Redesigning a small binder for a fibulin C-terminal Ig-like domain protein, one step at a time

The target is a Fibulin C-terminal Ig-like domain-containing protein from Euteleostomi, the bony vertebrates, and the sequence shown may be only one domain of it. The binder is a minibinder of 79 residues. Both chains are numbered sequentially.

Target sequence: MQSWKTWKYASRARVERSDTVRCVKSCQPNDISCVLDPVHSISHTFISMPTFREFTRPEEIVFLRTMSPAHSSPHISSDIVFDILEGNVQNSFDILKRQEHGVIVGVVRQVKPLIGPLNMVLKLAMNYVTSGVVSHRNIVSVHIFVSEFWF

Starting binder sequence: MLIKIHSKTRKKYGEGAIVAVHLNEDSDGNSWYFLEDAKGKIYRITEKQFEKLKDWFLENGFFPPISDVDEDDLEEVEQ

Predicted complex (target, then binder):
């Protein structure tokens, strides 16, 4: 399992008395792609899912939204493009873009059955597009435990 | 909050259940920690509580009931 405490563009800072982990974007001096990467935030979510007894239709599991109480109001952008970057075991998930009350949301759906027990990490990106260019990215890792029990 | 659990998924849990914990880290290095209950309510929690819940989840594959969380460290986040 890949460590969730760090992201490739962040460094960890520690005080000696405690293991307070803080992630800050840190690029190697000669890593131009890192310097120009518009990653704005990293999020981790931990959820459980059942094994579906009969999987006959896609199941919507999580929404990706632009709102965060930890940040100032979202920047202005003309579009959000959603990607699944890695961890999509057996291509079991997709993301649909939906407009809800004037807000763009990503709907992560399970589109194939998964049989537990299974641990996986689905790494997603929300790409904010301004004038045809990705201006900011939020990286979201969804740590999923698929239970062996069904519902 | 960047991620929200779908109501259909939340309904699979009993009352008082924690369905998810969330960590948001911004580009300034600030971290915010939340839990989401079966009713879809979001609470801000401390880093220490988040780490306990995360470690419990990684060990067990589910979360303890919300009653196990120190209520003095819960702050309901409302819009």
């Amino acid at each position: 399992m890949q460590s969730w405490k760090t992201w490739k563009y962040a460094s960890r800072a520690r005080v000696e008395r405690s293991d307070t982990v803080r992630c800050v974007k840190s690029c190697q001096p000669n890593d131009i792609s890192c310097v120009l990467d518009p990653v704005h935030s990293i999020s981790h979510t931990f959820i459980s899912m059942p094994t579906f007894r009969e999987f006959t239709r896609p199941e919507e599991i999580v929404f990706l939204r632009t709102m965060s109480p930890a940040h100032s109001s979202p920047h202005i952008s003309s579009d959000i493009v959603f990607d699944i970057l890695e961890g999509n075991v057996q291509n079991s998930f997709d993301i649909l873009k939906r407009q809800e009350h004037g807000v763009i949301v990503g709907v992560v759906r399970q589109v194939k059955p998964l049989i537990g027990p299974l641990n996986m990490v689905l790494k997603l990106a929300m790409n904010y597009v301004t004038s045809g260019v990705v201006s900011h990215r939020n990286i979201v890792s969804v740590h999923i435990f698929v239970s062996e029990f069904w519902f | 909050m960047l991620i929200k659990i779908h109501s259909k998924t939340r309904k699979k849990y009993g009352e008082g259940a924690i369905v998810a914990v969330h960590l948001n880290e911004d580009s300034d290095g600030n971290s915010w920690y939340f839990l989401e209950d079966a009713k879809g309510k979001i609470y801000r929690i401390t880093e220490k509580q988040f780490e306990k819940l995360k470690d419990w989840f990684l060990e067990n594959g589910f979360f303890p009931p919300i009653s196990d969380v120190d209520e003095d460290d819960l702050e309901e986040v409302e819009q």

The target site is built mainly from strands. One runs from Ile42 to Pro50 and another from Glu59 to Leu64, with further strand residues such as Met126, Asn138 and Phe145 alongside. Helix residues such as Trp4 and loop residues such as Phe52, Arg57 and Phe151 complete it. The surface is mixed: oily side chains lie close to the acidic pair Glu59 and Glu60 and to basic Arg57 and Arg65.

Every structure and outcome here is computed, not measured: the verdicts describe how good the interface is predicted to be, and no experiment stands behind them. Each step tests one or two replacements in the binder against the best design so far.

Step 1. What happens when Lys8Arg, in the binder's helix 1, is combined with Ala20Phe, in its strand 2? Result: the pair is predicted to be harmful, so the starting design stays the best design so far. Lys8 has no steady partner, while Arg8 forms a salt bridge with target Glu59, though close to the like charge of Arg57. Ala20 only grazes the target; Phe20 packs against Thr45. The binder shifts, however, and Val21 and His22 lose their packing on Phe46 and Thr45. The large Phe20 may force that shift, but the pair cannot be separated here.

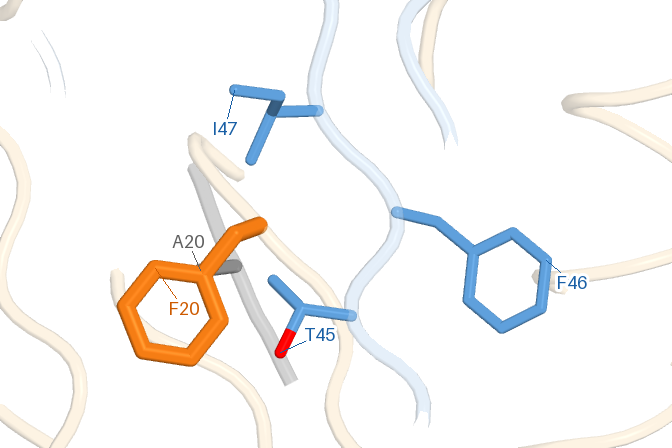
Close-up of Ala20Phe near target residues Thr45, Phe46 and Ile47, with the old side chain gray, the new one orange and the target's residues blue. In every panel, a dashed line is a polar contact in that particular model; the text goes by what most predictions agree on, which may be fewer bonds.

Step 2. Can strand 1 take Lys4Phe while helix 2 takes Phe50Ile? Result: the pair is strongly disfavored by the calculation, and the best design so far is unchanged. Before the replacements, Lys4 pairs backbone to backbone with target Phe63, and Phe50 packs on Phe46. Afterwards the model finds no reliable placement for the binder, so there are no new contacts to read. Which replacement does the damage remains open.

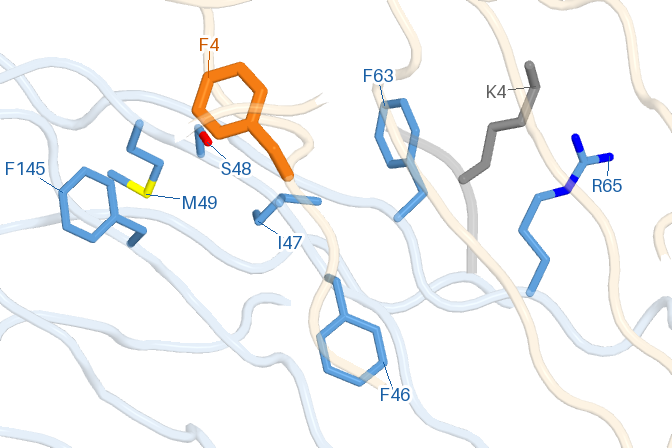
Close-up of Lys4Phe, with the variant laid onto the earlier design's pose, near target residues including Phe46, Ile47, Phe63 and Arg65.

Step 3. What do Thr9Lys in helix 1 and Glu47Ser in helix 2 do together? Result: the pair is expected to be harmless, with no real change, and it is not carried forward. Thr9 brushes Glu60 and Ile61, and Glu47 brushes the binder's own Val21; neither new side chain makes a steady contact with the target. The binder shifts a little, so that Lys12 gains packing on Phe151 while Val21 loses its packing on Phe46. That exchange may be why the prediction stays level.

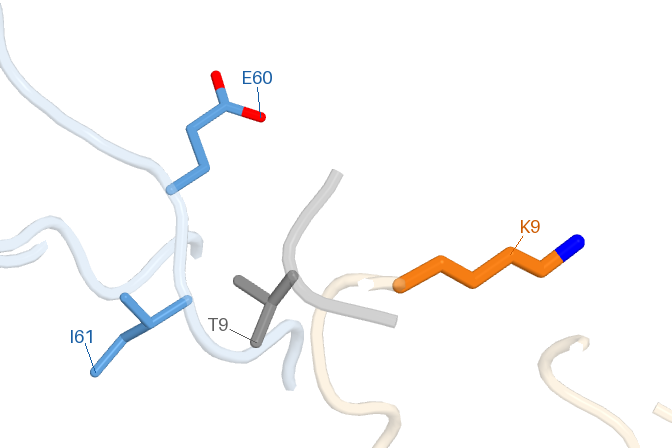
Close-up of Thr9Lys near target residues Glu60 and Ile61.

Step 4. Does the loop position near the binder's start accept Leu2Met? Result: yes, the replacement is predicted to be neutral, and the best design so far stays as it was. Leu2 packs on Asn138 and pairs through its backbone with Arg65. Met2 keeps the backbone pairing but loses the packing, while neighboring Met1 now packs on Met126, Asn138 and Val140. One oily side chain seems to stand in for another.

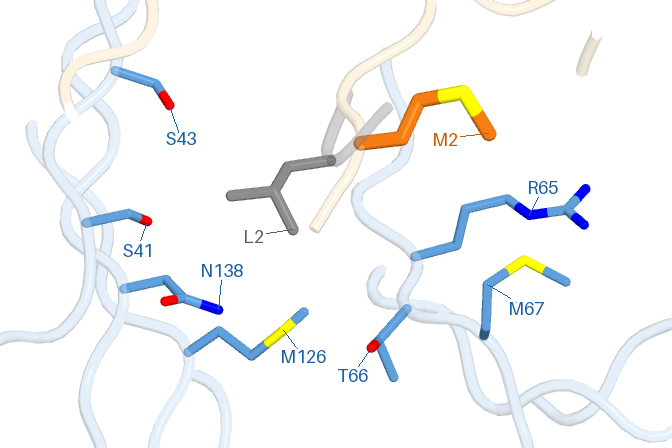
Close-up of Leu2Met near target residues including Arg65, Met126 and Asn138.

Step 5. What if strand 2 receives Ala20Pro? Result: this single replacement is expected to hurt badly, and it is dropped. Ala20 makes only light contact with Thr45, Phe46 and Ile47, so little direct packing is at stake. With Pro20 the model no longer places the binder reliably. A likely reason is that proline's rigid ring suits a strand poorly, disturbing the neighbors that do the work.

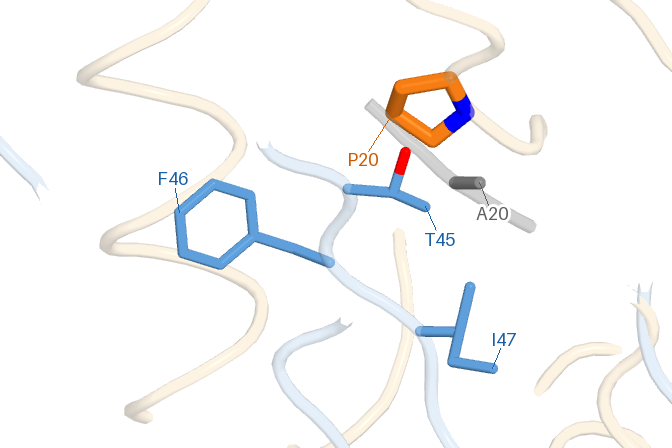
Close-up of Ala20Pro, with the variant laid onto the earlier design's pose, near target residues Thr45, Phe46 and Ile47.

Step 6. How does the design respond to Leu2Tyr in the loop together with Phe50Leu in helix 2? Result: the pair is predicted to be harmless, no better and no worse, and the best design so far is kept. Tyr2 retains the backbone pairing with Arg65 and packs on Ser41, Met126 and Asn138, more than Leu2 reaches. Leu50 moves its packing from Phe46 to Trp4. Against this, Ile5 loses Ile47, and both Val21 and Lys54 lose Phe46. Gains and losses appear to balance.

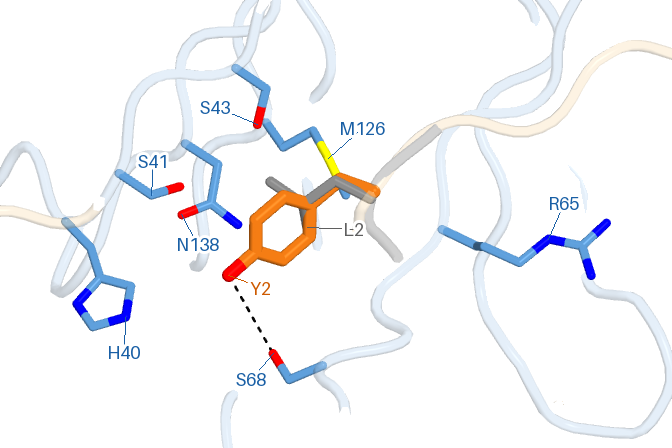
Close-up of Leu2Tyr near target residues including Ser41, Arg65, Met126 and Asn138.

Step 7. What follows from Tyr13Thr, in a loop, made with Val21Tyr, in strand 2? Result: the pair is strongly disfavored by the calculation and is not kept. Tyr13's side chain hydrogen-bonds to the backbone of Ser48, and Val21 both pairs with and packs on Phe46. No dependable placement emerges for the variant, so the fate of these contacts is unknown. On this evidence alone, neither replacement can be blamed.

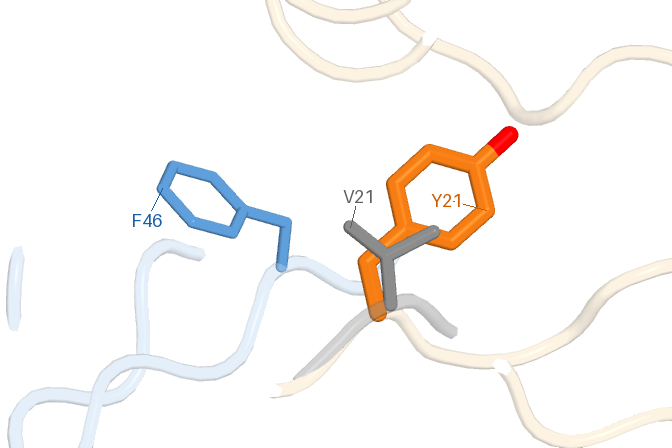
Close-up of Val21Tyr, with the variant laid onto the earlier design's pose, near target residue Phe46.

Step 8. Is a polar ring tolerated at the loop position through Leu2His? Result: it is expected to be harmless, leaving the prediction about level and the best design so far in place. His2 keeps the backbone pairing with Arg65 and packs on Met67 instead of Asn138. Met1 again takes up packing on Met126, Asn138 and Val140, while Lys12 loses Phe52. The neighbor's oily contacts may make up for what Leu2 gave.

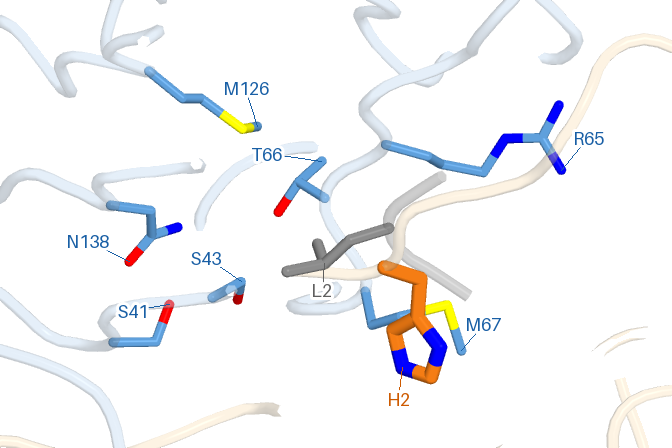
Close-up of Leu2His near target residues including Arg65, Met67, Met126 and Asn138.

Step 9. What is the effect of placing two acids, Asn24Asp in strand 2 and Phe50Asp in helix 2? Result: the pair is predicted to be very harmful and is discarded. Asn24 hydrogen-bonds to Ser43, which Asp24 merely grazes. Phe50 packs on Phe46, whereas Asp50 has only a faint contact with Trp4. The binder shifts and Val21 loses Phe46 as well. Small, charged Asp50 is a poor substitute for an oily ring, but the two replacements' shares cannot be told apart.

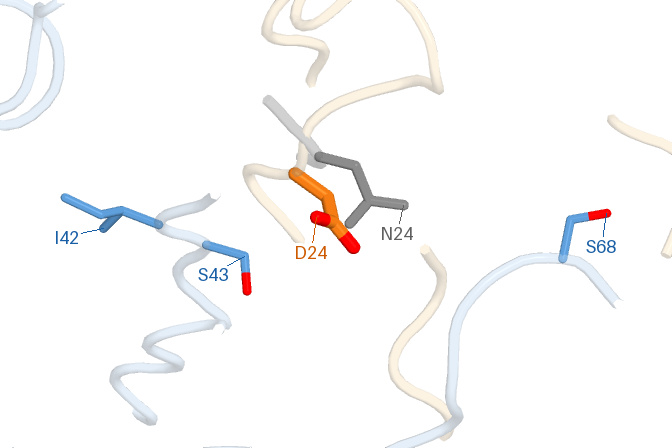
Close-up of Asn24Asp near target residues Ile42, Ser43 and Ser68.

Step 10. Can the middle of strand 2 accept Leu23Pro? Result: no, the replacement is expected to hurt greatly, and the best design so far remains. Leu23 packs on Trp4 and His44 and also pairs backbone to backbone with His44. Once Pro23 is in place, the model offers no trustworthy position for the binder. Proline probably cannot preserve the regular backbone pairing needed here, and it also takes away leucine's larger oily side chain.

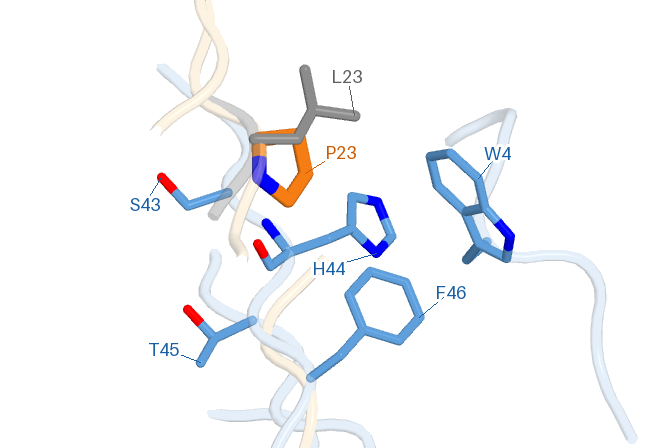
Close-up of Leu23Pro, with the variant laid onto the earlier design's pose, near target residues including Trp4, His44 and Phe46.

Step 11. Does an aromatic ring on helix 2, through Glu51Tyr, alter the outcome? Result: hardly; it is predicted to be neutral and is not carried forward. Glu51 has only a light touch on Trp4, and Tyr51 finds no steady contact at all. Since little is lost and nothing gained, this position probably contributes little to the interface.

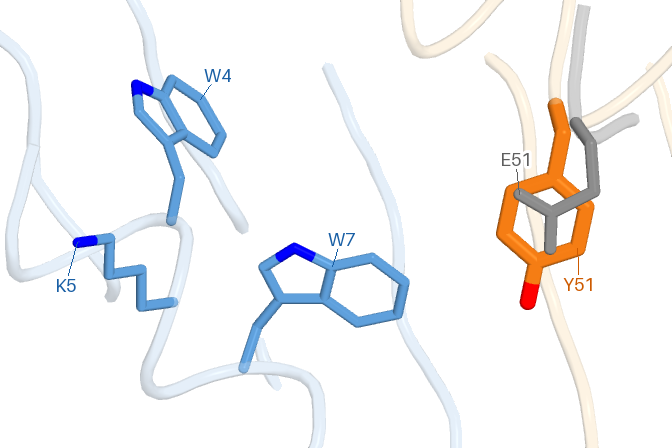
Close-up of Glu51Tyr near target residues Trp4, Lys5 and Trp7.

Step 12. What does Val21Tyr do on its own, without the Tyr13Thr of step 7? Result: it is still strongly disfavored by the calculation, so this replacement alone is enough to spoil the prediction. The best design so far is unchanged. Tyr21 keeps both the backbone pairing with Phe46 and the packing on it, although the binder shifts. The listed contacts therefore do not explain the drop; the bulk of the polar-tipped ring may be hard to accommodate.

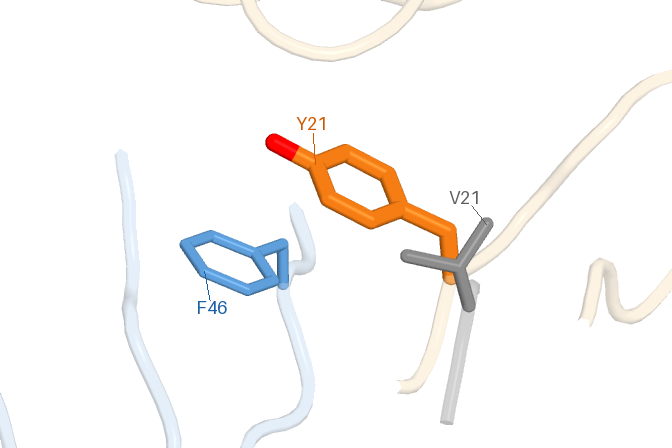
Close-up of Val21Tyr near target residue Phe46.

Step 13. What if the same strand 2 position carries a flexible, oily side chain, Val21Met? Result: the replacement is expected to be harmless, with the prediction about level, and Val21 is retained. Met21 pairs with and packs on Phe46 just as Val21 does, though the binder shifts slightly. A slim, oily chain seems acceptable where the tyrosine ring is not.

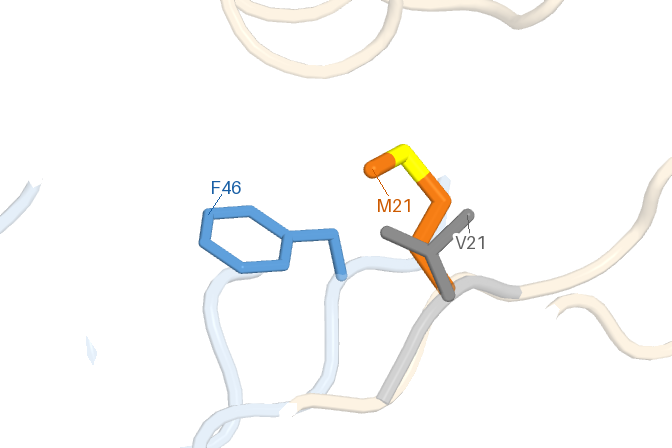
Close-up of Val21Met near target residue Phe46.

Step 14. And how does Val21Leu fare at that position? Result: it is predicted to be helpful, a plain gain, and the design with Leu21 becomes the best design so far. Once more the backbone pairing and the packing on Phe46 are both present before and after, with a shift of the binder. Leucine is larger than valine and fully oily, which may suit Phe46, but the contacts themselves do not show why it does better than methionine.

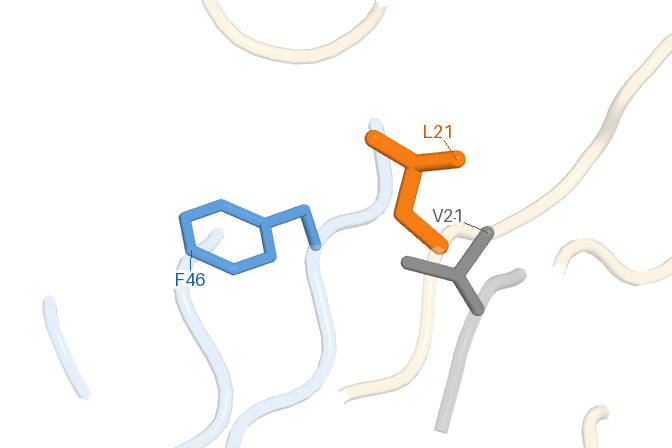
Close-up of Val21Leu near target residue Phe46.

Step 15. With Leu21 in place, what does Lys12Arg in helix 1 bring? Result: the replacement is favored by the calculation, a plain improvement, and it is carried forward. In this design Lys12 only skims Phe151. Arg12 packs on Pro50, Phe52 and Phe151, forms a salt bridge with Glu59 and hydrogen-bonds to the backbone of Phe151. Leu2 also gains packing on Met126. Arginine's wide, positively charged end probably suits a spot that offers both aromatic rings and an acid.

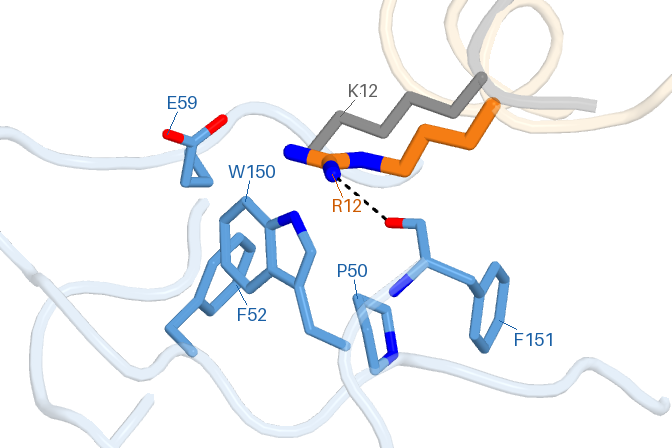
Close-up of Lys12Arg near target residues including Pro50, Phe52, Glu59 and Phe151.

Step 16. Can strand 1 trade an oily residue for a polar one through Ile5Thr? Result: it is expected to make no real difference, and Ile5 stays. Ile5 packs on Ile47, while Thr5 has only light contacts with Ile47, Ile61, Val62 and Phe63. Leu2 gives up Met126 and Asn138, but Met1 packs on both and on Val140. Those new oily contacts may offset the loss.

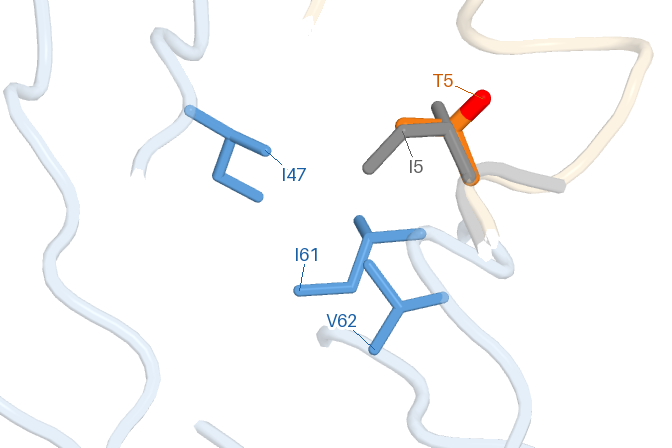
Close-up of Ile5Thr near target residues Ile47, Ile61 and Val62.

Step 17. What comes of Lys8Arg and Thr9Leu, side by side in helix 1? Result: the pair is predicted to help, again a plain gain, and both replacements join the best design so far. Lys8 has a salt bridge with Glu59; Arg8 bridges both Glu59 and Glu60, still near the like charge of Arg57. Thr9's hydrogen bonds to the backbone of Glu60 and Ile61 give way to Leu9 packing on Met49 and Ile61. His6 gains Val62 but loses its hydrogen bond to Glu60, Ile5 loses Ile47, and Arg12 loses its salt bridge. The added charge pairing and oily packing may outweigh these losses, but the credit cannot be divided.

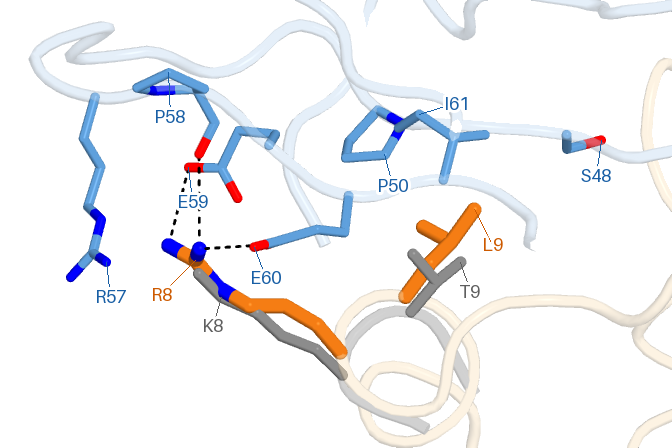
Close-up of Lys8Arg and Thr9Leu near target residues including Arg57, Glu59, Glu60 and Ile61.

The last design carried forward is the overall best. It combines Val21Leu, Lys12Arg, Lys8Arg and Thr9Leu, and is predicted to be far better than the start.

Final binder sequence: MLIKIHSRLRKRYGEGAIVALHLNEDSDGNSWYFLEDAKGKIYRITEKQFEKLKDWFLENGFFPPISDVDEDDLEEVEQ

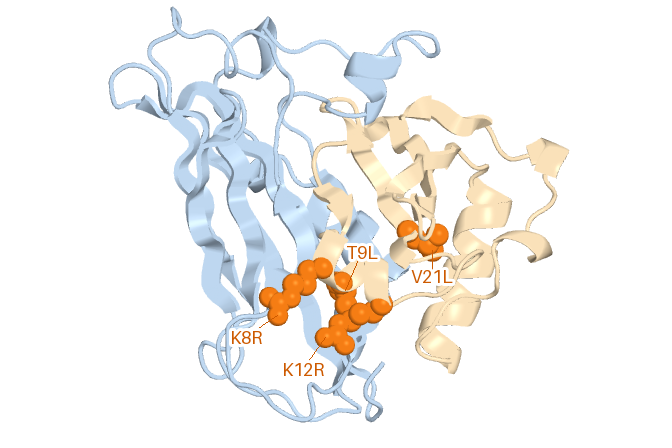
The whole final complex, with the target pale blue, the binder pale orange, and the side chains changed from the start, at positions 8, 9, 12 and 21, as orange spheres.

What does this target want from a binder? The predictions favor two strands that pair with its own: strand 1 through Lys4 and His6, meeting Phe63 and Ile61, and strand 2 through residues 21, 23 and 25, meeting Phe46, His44 and Ile42. Proline is best avoided at positions 20 and 23, where it is predicted to be very harmful on its own.

Position 21 favors a slim, oily side chain against Phe46: leucine does best, valine and methionine serve, and tyrosine is strongly disfavored. Position 12 favors arginine, which in the final design still packs on Phe52 and Phe151. Arginine at 8, facing Glu59 and Glu60, and leucine at 9, on Met49 and Ile61, look promising as a pair. Their separate worth is unknown, and the same arginine also appears in the harmful pair of step 1.

Position 50 probably prefers an oily residue, since the pair containing aspartate fares very badly and the one containing leucine does not. The failed pair with isoleucine keeps that lesson tentative. Positions 2, 5 and 51 are forgiving in the replacements tried, so they offer room for change but no predicted gain so far.